Nanobody design against a Catellatospora anti-sigma factor antagonist

The site on this anti-sigma factor antagonist from Catellatospora posed a mixed chemical problem. An exposed strand edge offered backbone hydrogen bonds, while the neighbouring helix presented threonines, acidic residues and a tryptophan. A binder had to cover the nonpolar patches without burying polar groups unpaired.

Target sequence: MAVADDRVTHTTVVHGDVCRVELVGDIDMAVTEDLAGWLTTAIDTTGCRLLELDLSQTLFLDSTGITALLRVRQYADGRGVGFKCVDPAPFVRRIFDVTGVTPYLT

Starting nanobody: EVQLQASGGGFVQPGGSLRLSCAASGATFSNSLMGWFRQAPGKEREFVSAIISGRRPQHYYADSVKGRFTISRDNSKNTVYLQMNSLRAEDTATYYCAWNPKGTLNPDDAYWGQGTQVTVSS

Predicted starting complex, target first:
């Protein structure tokens, strides 16, 4: 089975010391298992001072996804790298607000 | 012993397309970074695009080329490709294939191939 290709496309855009990860497709349970790995790899690869996750195209985020994002923030903090989520769609923003993670992820 | 062979450059009009190829031989390339940098006359070499191989391949683009260039890799051939669309005069440069065994974008750790010239002009 040729499953080596990404089923959810993610791309890291490099602009100086700021790097932005863009996701195309919905974050589902299968993607949340990989999400932390993608983001921590981008931190290690780019050497950026700030890693931004663009959530403007993300329509779904569950508790596993939130846990993964908090782990990435902790990983980034340990390396002196800023991490934040940017442009969350209204549904995701509400999830961040009601779960209390907004000050840690934005 | 690592060899990087870049090809695919040429002359093209603005708005045109080119596809660059870089074939690598002589080392194990798993979990390493392959990609493209470019250098215009009188300017420093700048990052264009890269891909990390492995179980979770990841794609990287300079902001200036995002949406116009697409990097891809054929693992069976140890070859990366850069599809360049909507070319502009400012894309004119010598394009260099790079391999970084540490998996980073740091040019000091990279091995470099010969350049291939891309010229975008009316």
């Amino acid at each position: 089975m040729a499953v080596a290709d990404d089923r959810v496309t993610h791309t890291t855009v490099v602009h100086g010391d700021v790097c932005r990860v863009e996701l195309v497709g919905d974050i589902d349970m299968a993607v949340t298992e990989d999400l932390a790995g993608w983001l921590t790899t981008a931190i290690d690869t780019t050497g950026c001072r700030l890693l931004e996750l663009d959530l403007s195209q993300t329509l779904f985020l569950d508790s596993t996804g939130i846990t993964a994002l908090l782990r990435v923030r902790q990983y980034a903090d340990g390396r002196g790298v800023g991490f934040k989520c940017v442009d969350p769609a209204p549904f995701v923003r509400r999830i961040f607000d009601v779960t209390g993670v907004t000050p840690y992820l934005t | 012993e690592v060899q990087l062979q870049a090809s695919g450059g040429g002359f093209v009009q603005p708005g045109g397309s080119l596809r660059l190829s870089c074939a690598a031989s002589g080392a194990t390339f798993s979990n390493s970074l392959m990609g493209w940098f470019r250098q215009a006359p009188g300017k420093e070499r700048e990052f264009v695009s890269a891909i990390i191989s492995g179980r979770r391949p990841q794609h990287y683009y300079a902001d200036s080329v995002k949406g116009r260039f697409t990097i891809s890799r054929d693992n069976s051939k140890n070859t990366v490709y850069l599809q360049m669309n909507s070319l502009r005069a400012e894309d004119t440069a010598t394009y260099y294939c790079a391999w970084n065994p540490k998996g980073t974008l740091n040019p000091d750790d990279a091995y470099w191939g010969q350049g291939t010239q891309v010229t975008v002009s009316s």

Residues are numbered sequentially along each chain, not by an antibody scheme. All structures and binding effects described here were computed, not measured.

At the start, nanobody residues His59, Tyr61 and Asp63 paired through their backbones with the target's strand at Thr12 and Val14. Its CDR2 and CDR3 loops, with framework Tyr60, met the target's helix between Trp38 and Thr46. Each variant was compared with the baseline, the best design up to that point, and every change was to the nanobody.

Variant 1. R56G and Q58F in CDR2, with L105F in CDR3, had a strongly negative predicted effect. Arg56 and Gln58 had both rested on the target's Trp38, Gln58 also hydrogen bonding to its backbone, while Leu105 had lain against the target's Thr46. No reliable complex emerged, so the loss could not be assigned to one change.

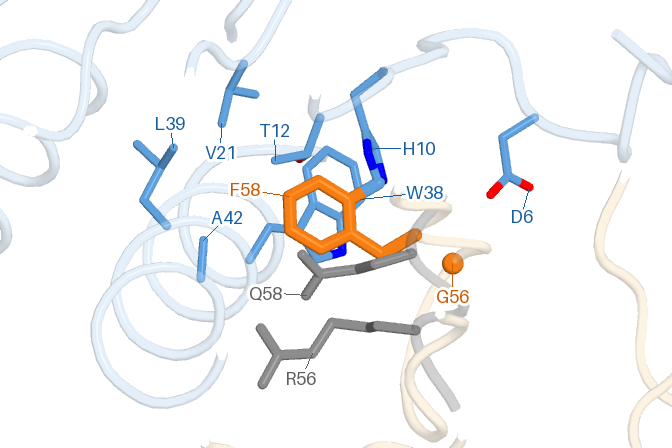
Q58F and R56G near the target's His10, Trp38 and Ala42, with old side chains gray, new ones orange and target residues blue. These views use one predicted model apiece and draw its polar contacts as dashes; the text goes by what most predictions agree on, which may be fewer bonds.

Variant 2. G103H and T104P in CDR3 were predicted to be severely damaging. Gly103's backbone had bonded to the target's Thr45, and Thr104 had grazed its Asp44 and Thr45. The variant found no dependable placement, perhaps because proline at 104 distorted the loop.

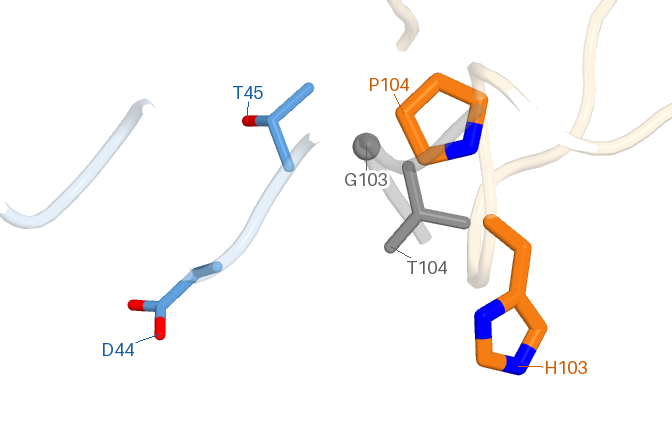
T104P and G103H overlaid on the earlier pose, by the target's Asp44 and Thr45.

Variant 3. With I52V in CDR2 and T104P, the nanobody was expected to be a much weaker binder. Ile52 had leaned on the target's Thr45, and the new contacts could not be established. Sharing Pro104 with variant 2 made that residue the likelier cause.

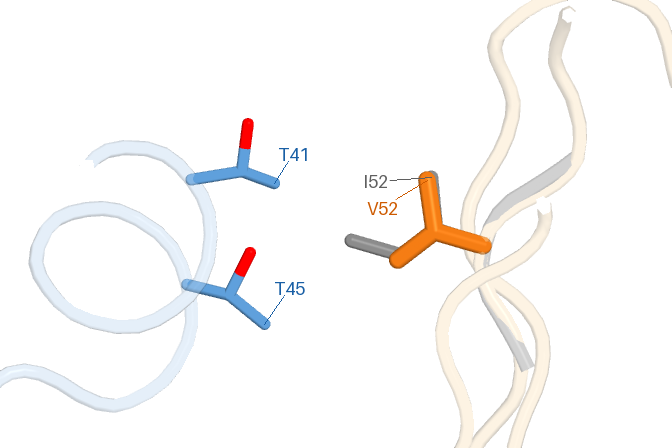
I52V overlaid on the earlier pose, beside the target's Thr41 and Thr45.

Variant 4. The predicted effect of R56K and T104D was sharply negative, with no trustworthy pose. Lysine kept the charge of the arginine that had touched the target's Trp38. Asp104, however, would have put a carboxylate near the target's Asp44, a possible source of repulsion.

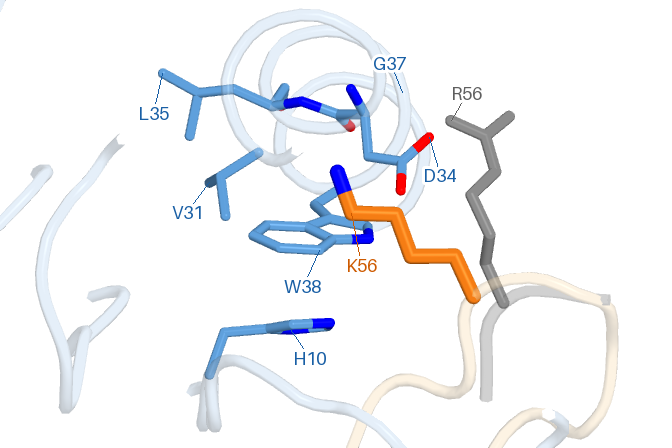
R56K overlaid on the earlier pose, near the target's Asp34 and Trp38.

Variant 5. R56G and P57V in CDR2 were predicted to be tolerated, without displacing the baseline. Gly56 gave up the contact with the target's Trp38, and Val57 only brushed its Asp5 and His10. Nanobody Thr104 settled against the target's Thr45, while Tyr60 lost its hydrogen bond there. Arg56 therefore looked dispensable, pointing to the phenylalanines in variant 1.

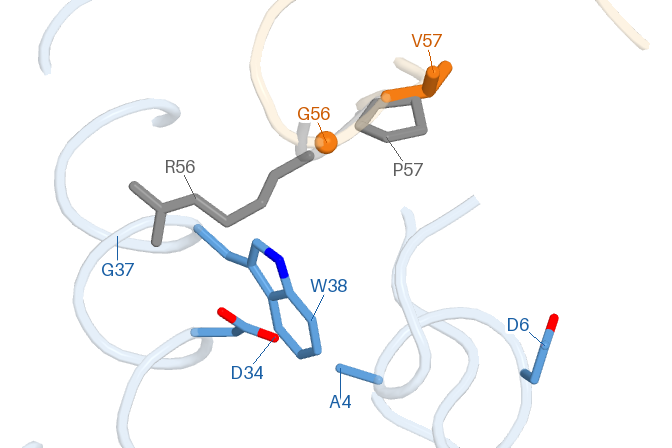
R56G and P57V near the target's Asp6, Asp34 and Trp38.

Variant 6. Q58L and L105W were expected to give a far weaker binder, and no convincing complex formed. Leucine could not have reproduced a side-chain hydrogen bond from Gln58 to the target's Trp38 backbone, and tryptophan may have been too bulky beside the target's Thr46.

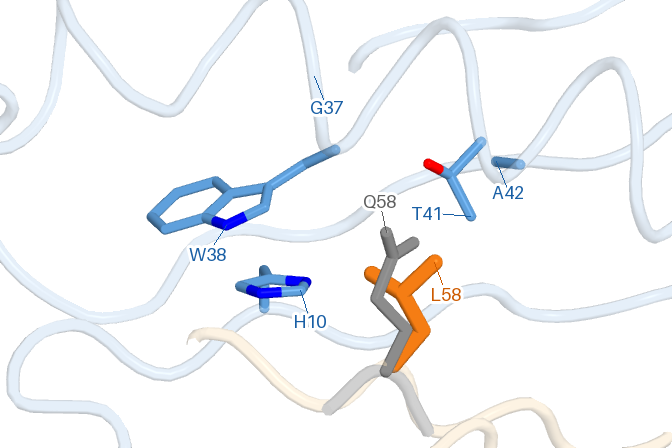
Q58L overlaid on the earlier pose, among the target's His10, Trp38 and Thr41.

Variant 7. L33F in CDR1, with I52H and H59R in CDR2, had a negative predicted effect. Phe33 pressed more closely on the target's Thr45 and Arg59 kept the strand pairing, but His52 made no lasting contact. Nanobody Tyr60, Gly103 and Leu105 each lost an interaction with the target's Thr45 or Thr46, suggesting that the new rings disturbed the fit around the helix end.

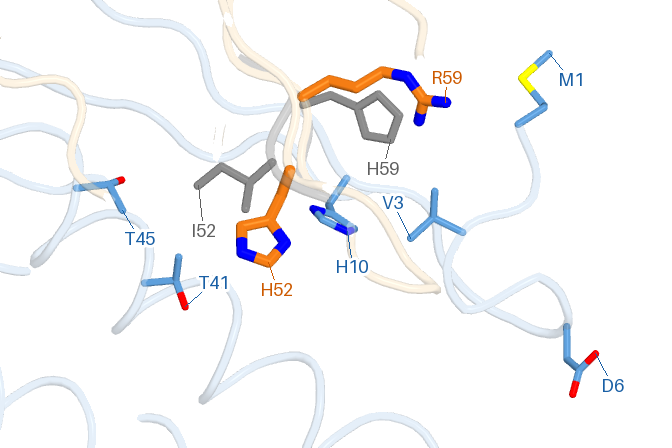
H59R and I52H with the target's His10, Thr41 and Thr45.

Variant 8. H59Y and T104S were predicted to be advantageous and entered the baseline. Tyr59 kept the backbone bond to the target's Thr12, while Ser104 sat against the target's Thr45, which Thr104 had only grazed. Dropping a methyl group may have allowed a closer approach, though neither change was tested alone.

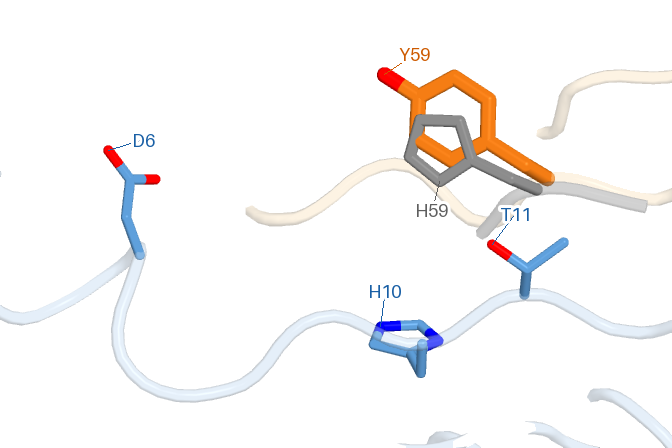
H59Y beside the target's Asp6, His10 and Thr11.

Variant 9. R55Y in CDR2 and the reversion Y59H were expected to make a weaker binder. Arg55 had held no stable contact, and Tyr55 merely skimmed the target's Asp34. Position 59 paired with the target's Thr12 as before, so the contacts did not explain the decline.

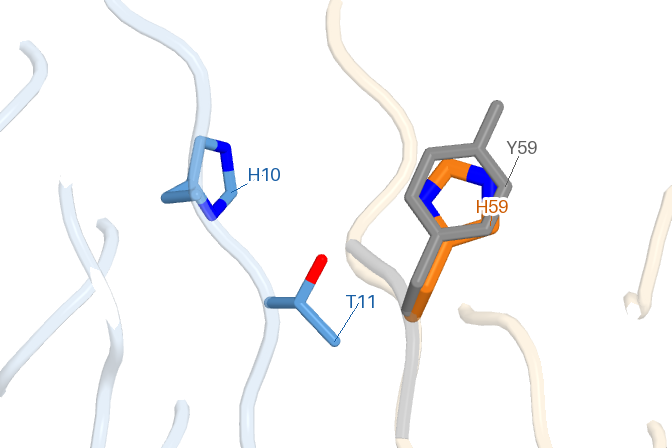
Y59H beside the target's His10 and Thr11.

Variant 10. R56L and Y59G were predicted to be highly damaging. In this baseline, Arg56 had formed salt bridges with the target's Asp5 and Asp34, which leucine could not make. Glycine may also have loosened the segment pairing with the target's Thr12, but the pose was too uncertain to tell.

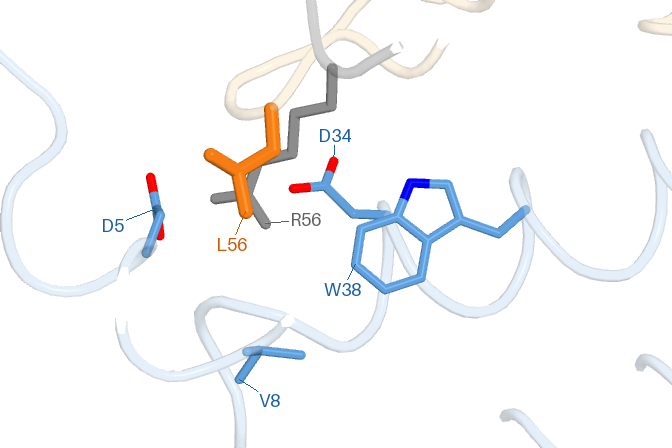
R56L near the target's Asp5, Asp34 and Trp38.

Variant 11. The predicted effect of R56K and G103Y was neutral, and neither was kept. Lys56 retained only the salt bridge to the target's Asp34. Tyr103 preserved the backbone bond to the target's Thr45, although nanobody Ile52 and Ser104 eased away from that residue. Position 103 apparently had room for a side chain.

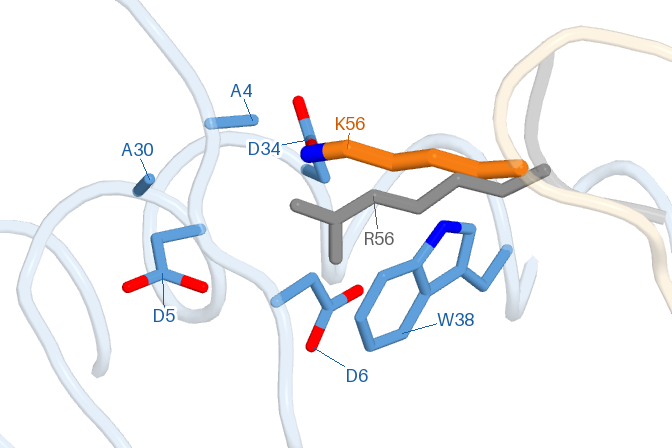
R56K near the target's Asp5, Asp34 and Trp38.

Variant 12. I52V, R55Y and G103P were predicted to be tolerated, leaving the baseline unchanged. The shorter Val52 only brushed the target's Thr41 and Thr45, Tyr55 found no steady partner, and Ser104 lost its packing. Pro103 kept the backbone bond to the target's Thr45, presumably through its carbonyl, since proline lacks an amide hydrogen.

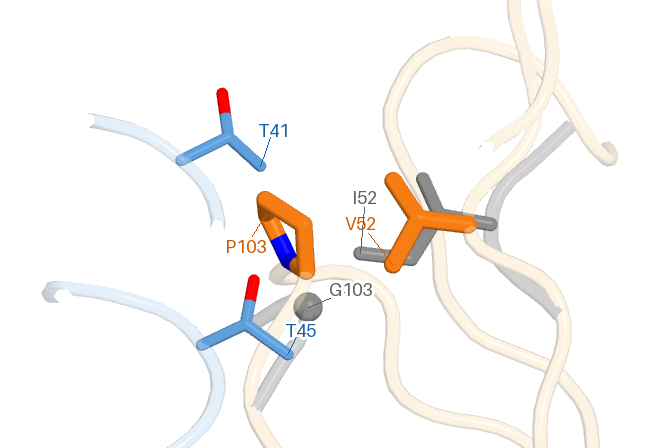
G103P and I52V beside the target's Thr41 and Thr45.

Variant 13. I52L and L105N had a heavily negative predicted effect and yielded no credible pose. Ile52 and Leu105 had both packed against the target's Thr45, and Leu105 also against its Thr46. Polar asparagine may have covered those threonine methyl groups poorly, though the altered branching at 52 could have contributed.

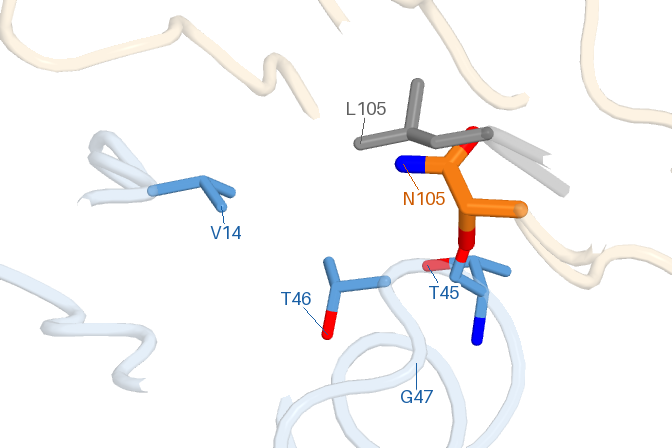
L105N near the target's Val14, Thr45 and Thr46.

Variant 14. With I52V, R56G and G103P, the nanobody was expected to be a stronger binder, and all three were carried forward. Val52, Pro103 and Ser104 behaved as in variant 12, while Gly56 surrendered both salt bridges and the packing on the target's Trp38. The contacts did not account for the gain. Glycine may have relaxed CDR2 while proline steadied CDR3.

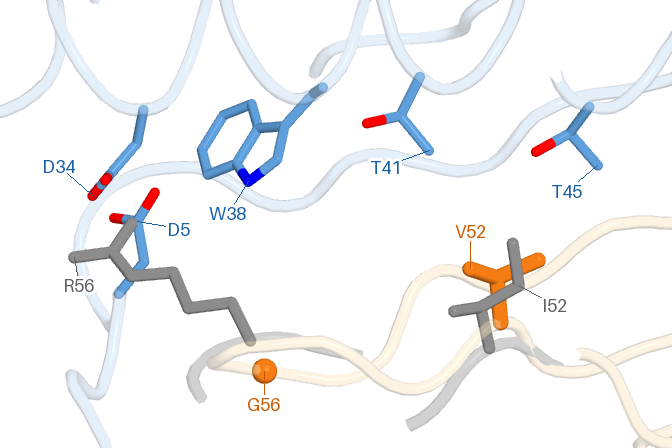
R56G and I52V with the target's Asp5, Asp34, Trp38 and Thr45.

Variant 15. R55Y and Y59H had a positive predicted effect and joined the baseline. Unlike Arg55, Tyr55 lay against the target's Gly37, where the missing side chain left room for a ring, and its backbone bonded to the target's Trp38. His59 kept the strand pairing. Nanobody Tyr60 gained a bond to the target's Ala42 backbone, while Gln58 lost its bond to Trp38. The same pair had been unfavorable in variant 9, so Gly56 may have let the tyrosine reach the helix.

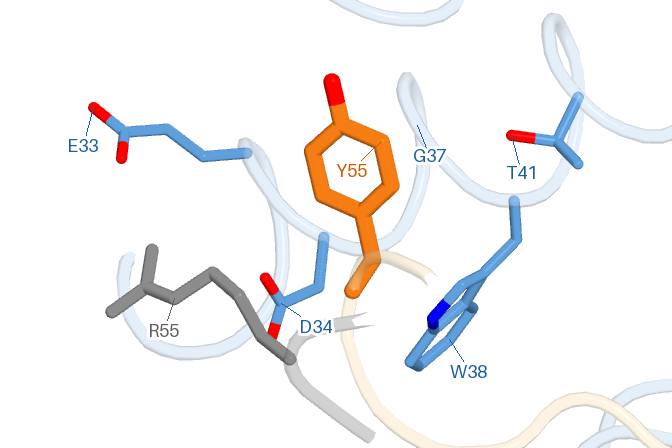
R55Y, with the old binder overlaid on the new pose, by the target's Asp34, Gly37 and Trp38.

Variant 16. Q58R and P103S were predicted to be very damaging, leaving no reliable placement. Gln58 had nestled among the target's His10, Trp38 and Thr41, where arginine was perhaps too long. Serine also removed proline's restraint on the backbone that bonded to the target's Thr45.

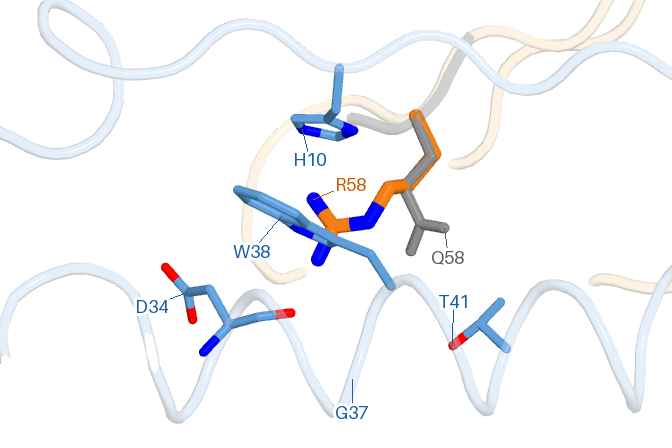
Q58R overlaid on the earlier pose, among the target's His10, Trp38 and Thr41.

Variant 17. Y55F and Q58E were expected to produce a much weaker binder. Phe55 packed against the target's Gly37 and Trp38 but lacked the hydrogen bond, and nanobody Tyr60 lost its bond to the target's Ala42. Glu58 kept glutamine's neighbours, so partly burying a charge was a plausible cost, inseparable here from losing the tyrosine hydroxyl.

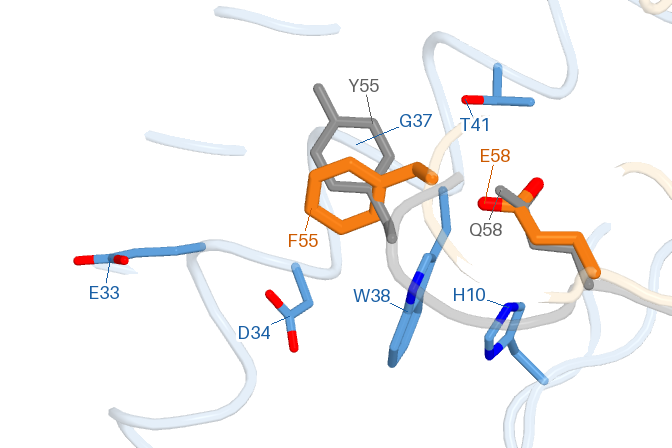
Y55F and Q58E with the target's His10, Gly37, Trp38 and Thr41.

Variant 18. For H59T and P103L, the predicted effect was strongly negative. Thr59 added hydrogen bonds to the target's Thr11, Leu103 kept the backbone bond to its Thr45, and Gln58 regained its bond to Trp38. However, nanobody Tyr55, Tyr60 and Tyr61 lost interactions with the target's Gly37, Ala42 and Thr11, respectively. The new bonds apparently did not compensate for displacing those tyrosines.

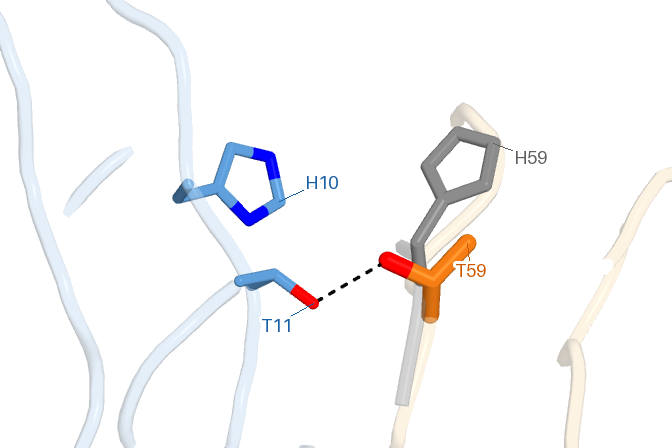
H59T beside the target's His10 and Thr11.

Variant 19. L33N, Y55P and S104T were predicted to be severely damaging, and the complex was poorly defined. Leu33 and Ser104 had only skimmed the target's Thr45. Proline at 55 seemed the likeliest cause, as it removed the ring lying on the target's Gly37 and constrained the backbone bonding to Trp38.

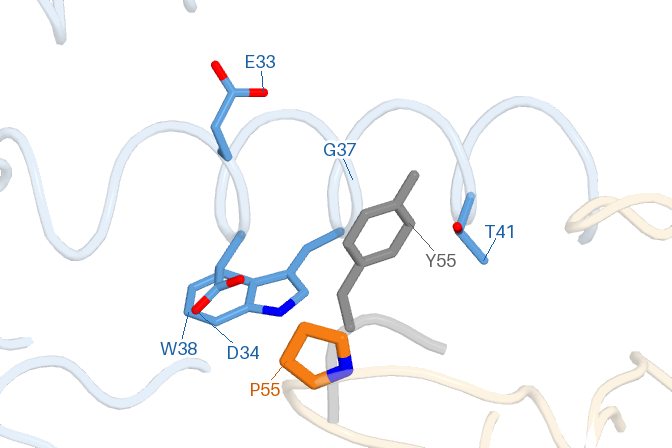
Y55P near the target's Asp34, Gly37 and Trp38.

The best design was variant 15, which differed from the start by I52V, R55Y, R56G, G103P and T104S. It was expected to be a far stronger binder, and its interface was modelled with confidence.

Final nanobody: EVQLQASGGGFVQPGGSLRLSCAASGATFSNSLMGWFRQAPGKEREFVSAIVSGYGPQHYYADSVKGRFTISRDNSKNTVYLQMNSLRAEDTATYYCAWNPKPSLNPDDAYWGQGTQVTVSS

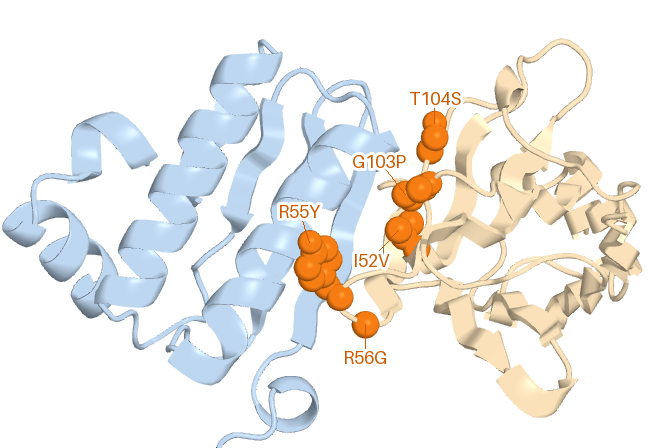
The final complex, with the target pale blue, the nanobody pale orange and side chains differing from the start as orange spheres.

Overall, the predictions favored a binder that gripped both strand and helix. Nanobody His59, Tyr61 and Asp63 supplied backbone pairing to the target's Thr12 and Val14, with histidine or tyrosine workable at 59. The unvaried framework also placed Phe47 on the target's Val14, Lys66 in a salt bridge with its Glu22, and Tyr60 between strand and helix.

Along the target's helix, the predictions favored nanobody Tyr55 over Gly37 with glycine at 56, and neutral, polar Gln58 beside Trp38. Around the target's Thr45 and Thr46, they favored compact Val52, a backbone hydrogen bond from Pro103, small Ser104 and aliphatic Leu105. Salt bridges from position 56 were dispensable. They argued against replacing Gln58 or Leu105, and against proline at 55 or proline or aspartate at 104, although each of these was tested only alongside other changes.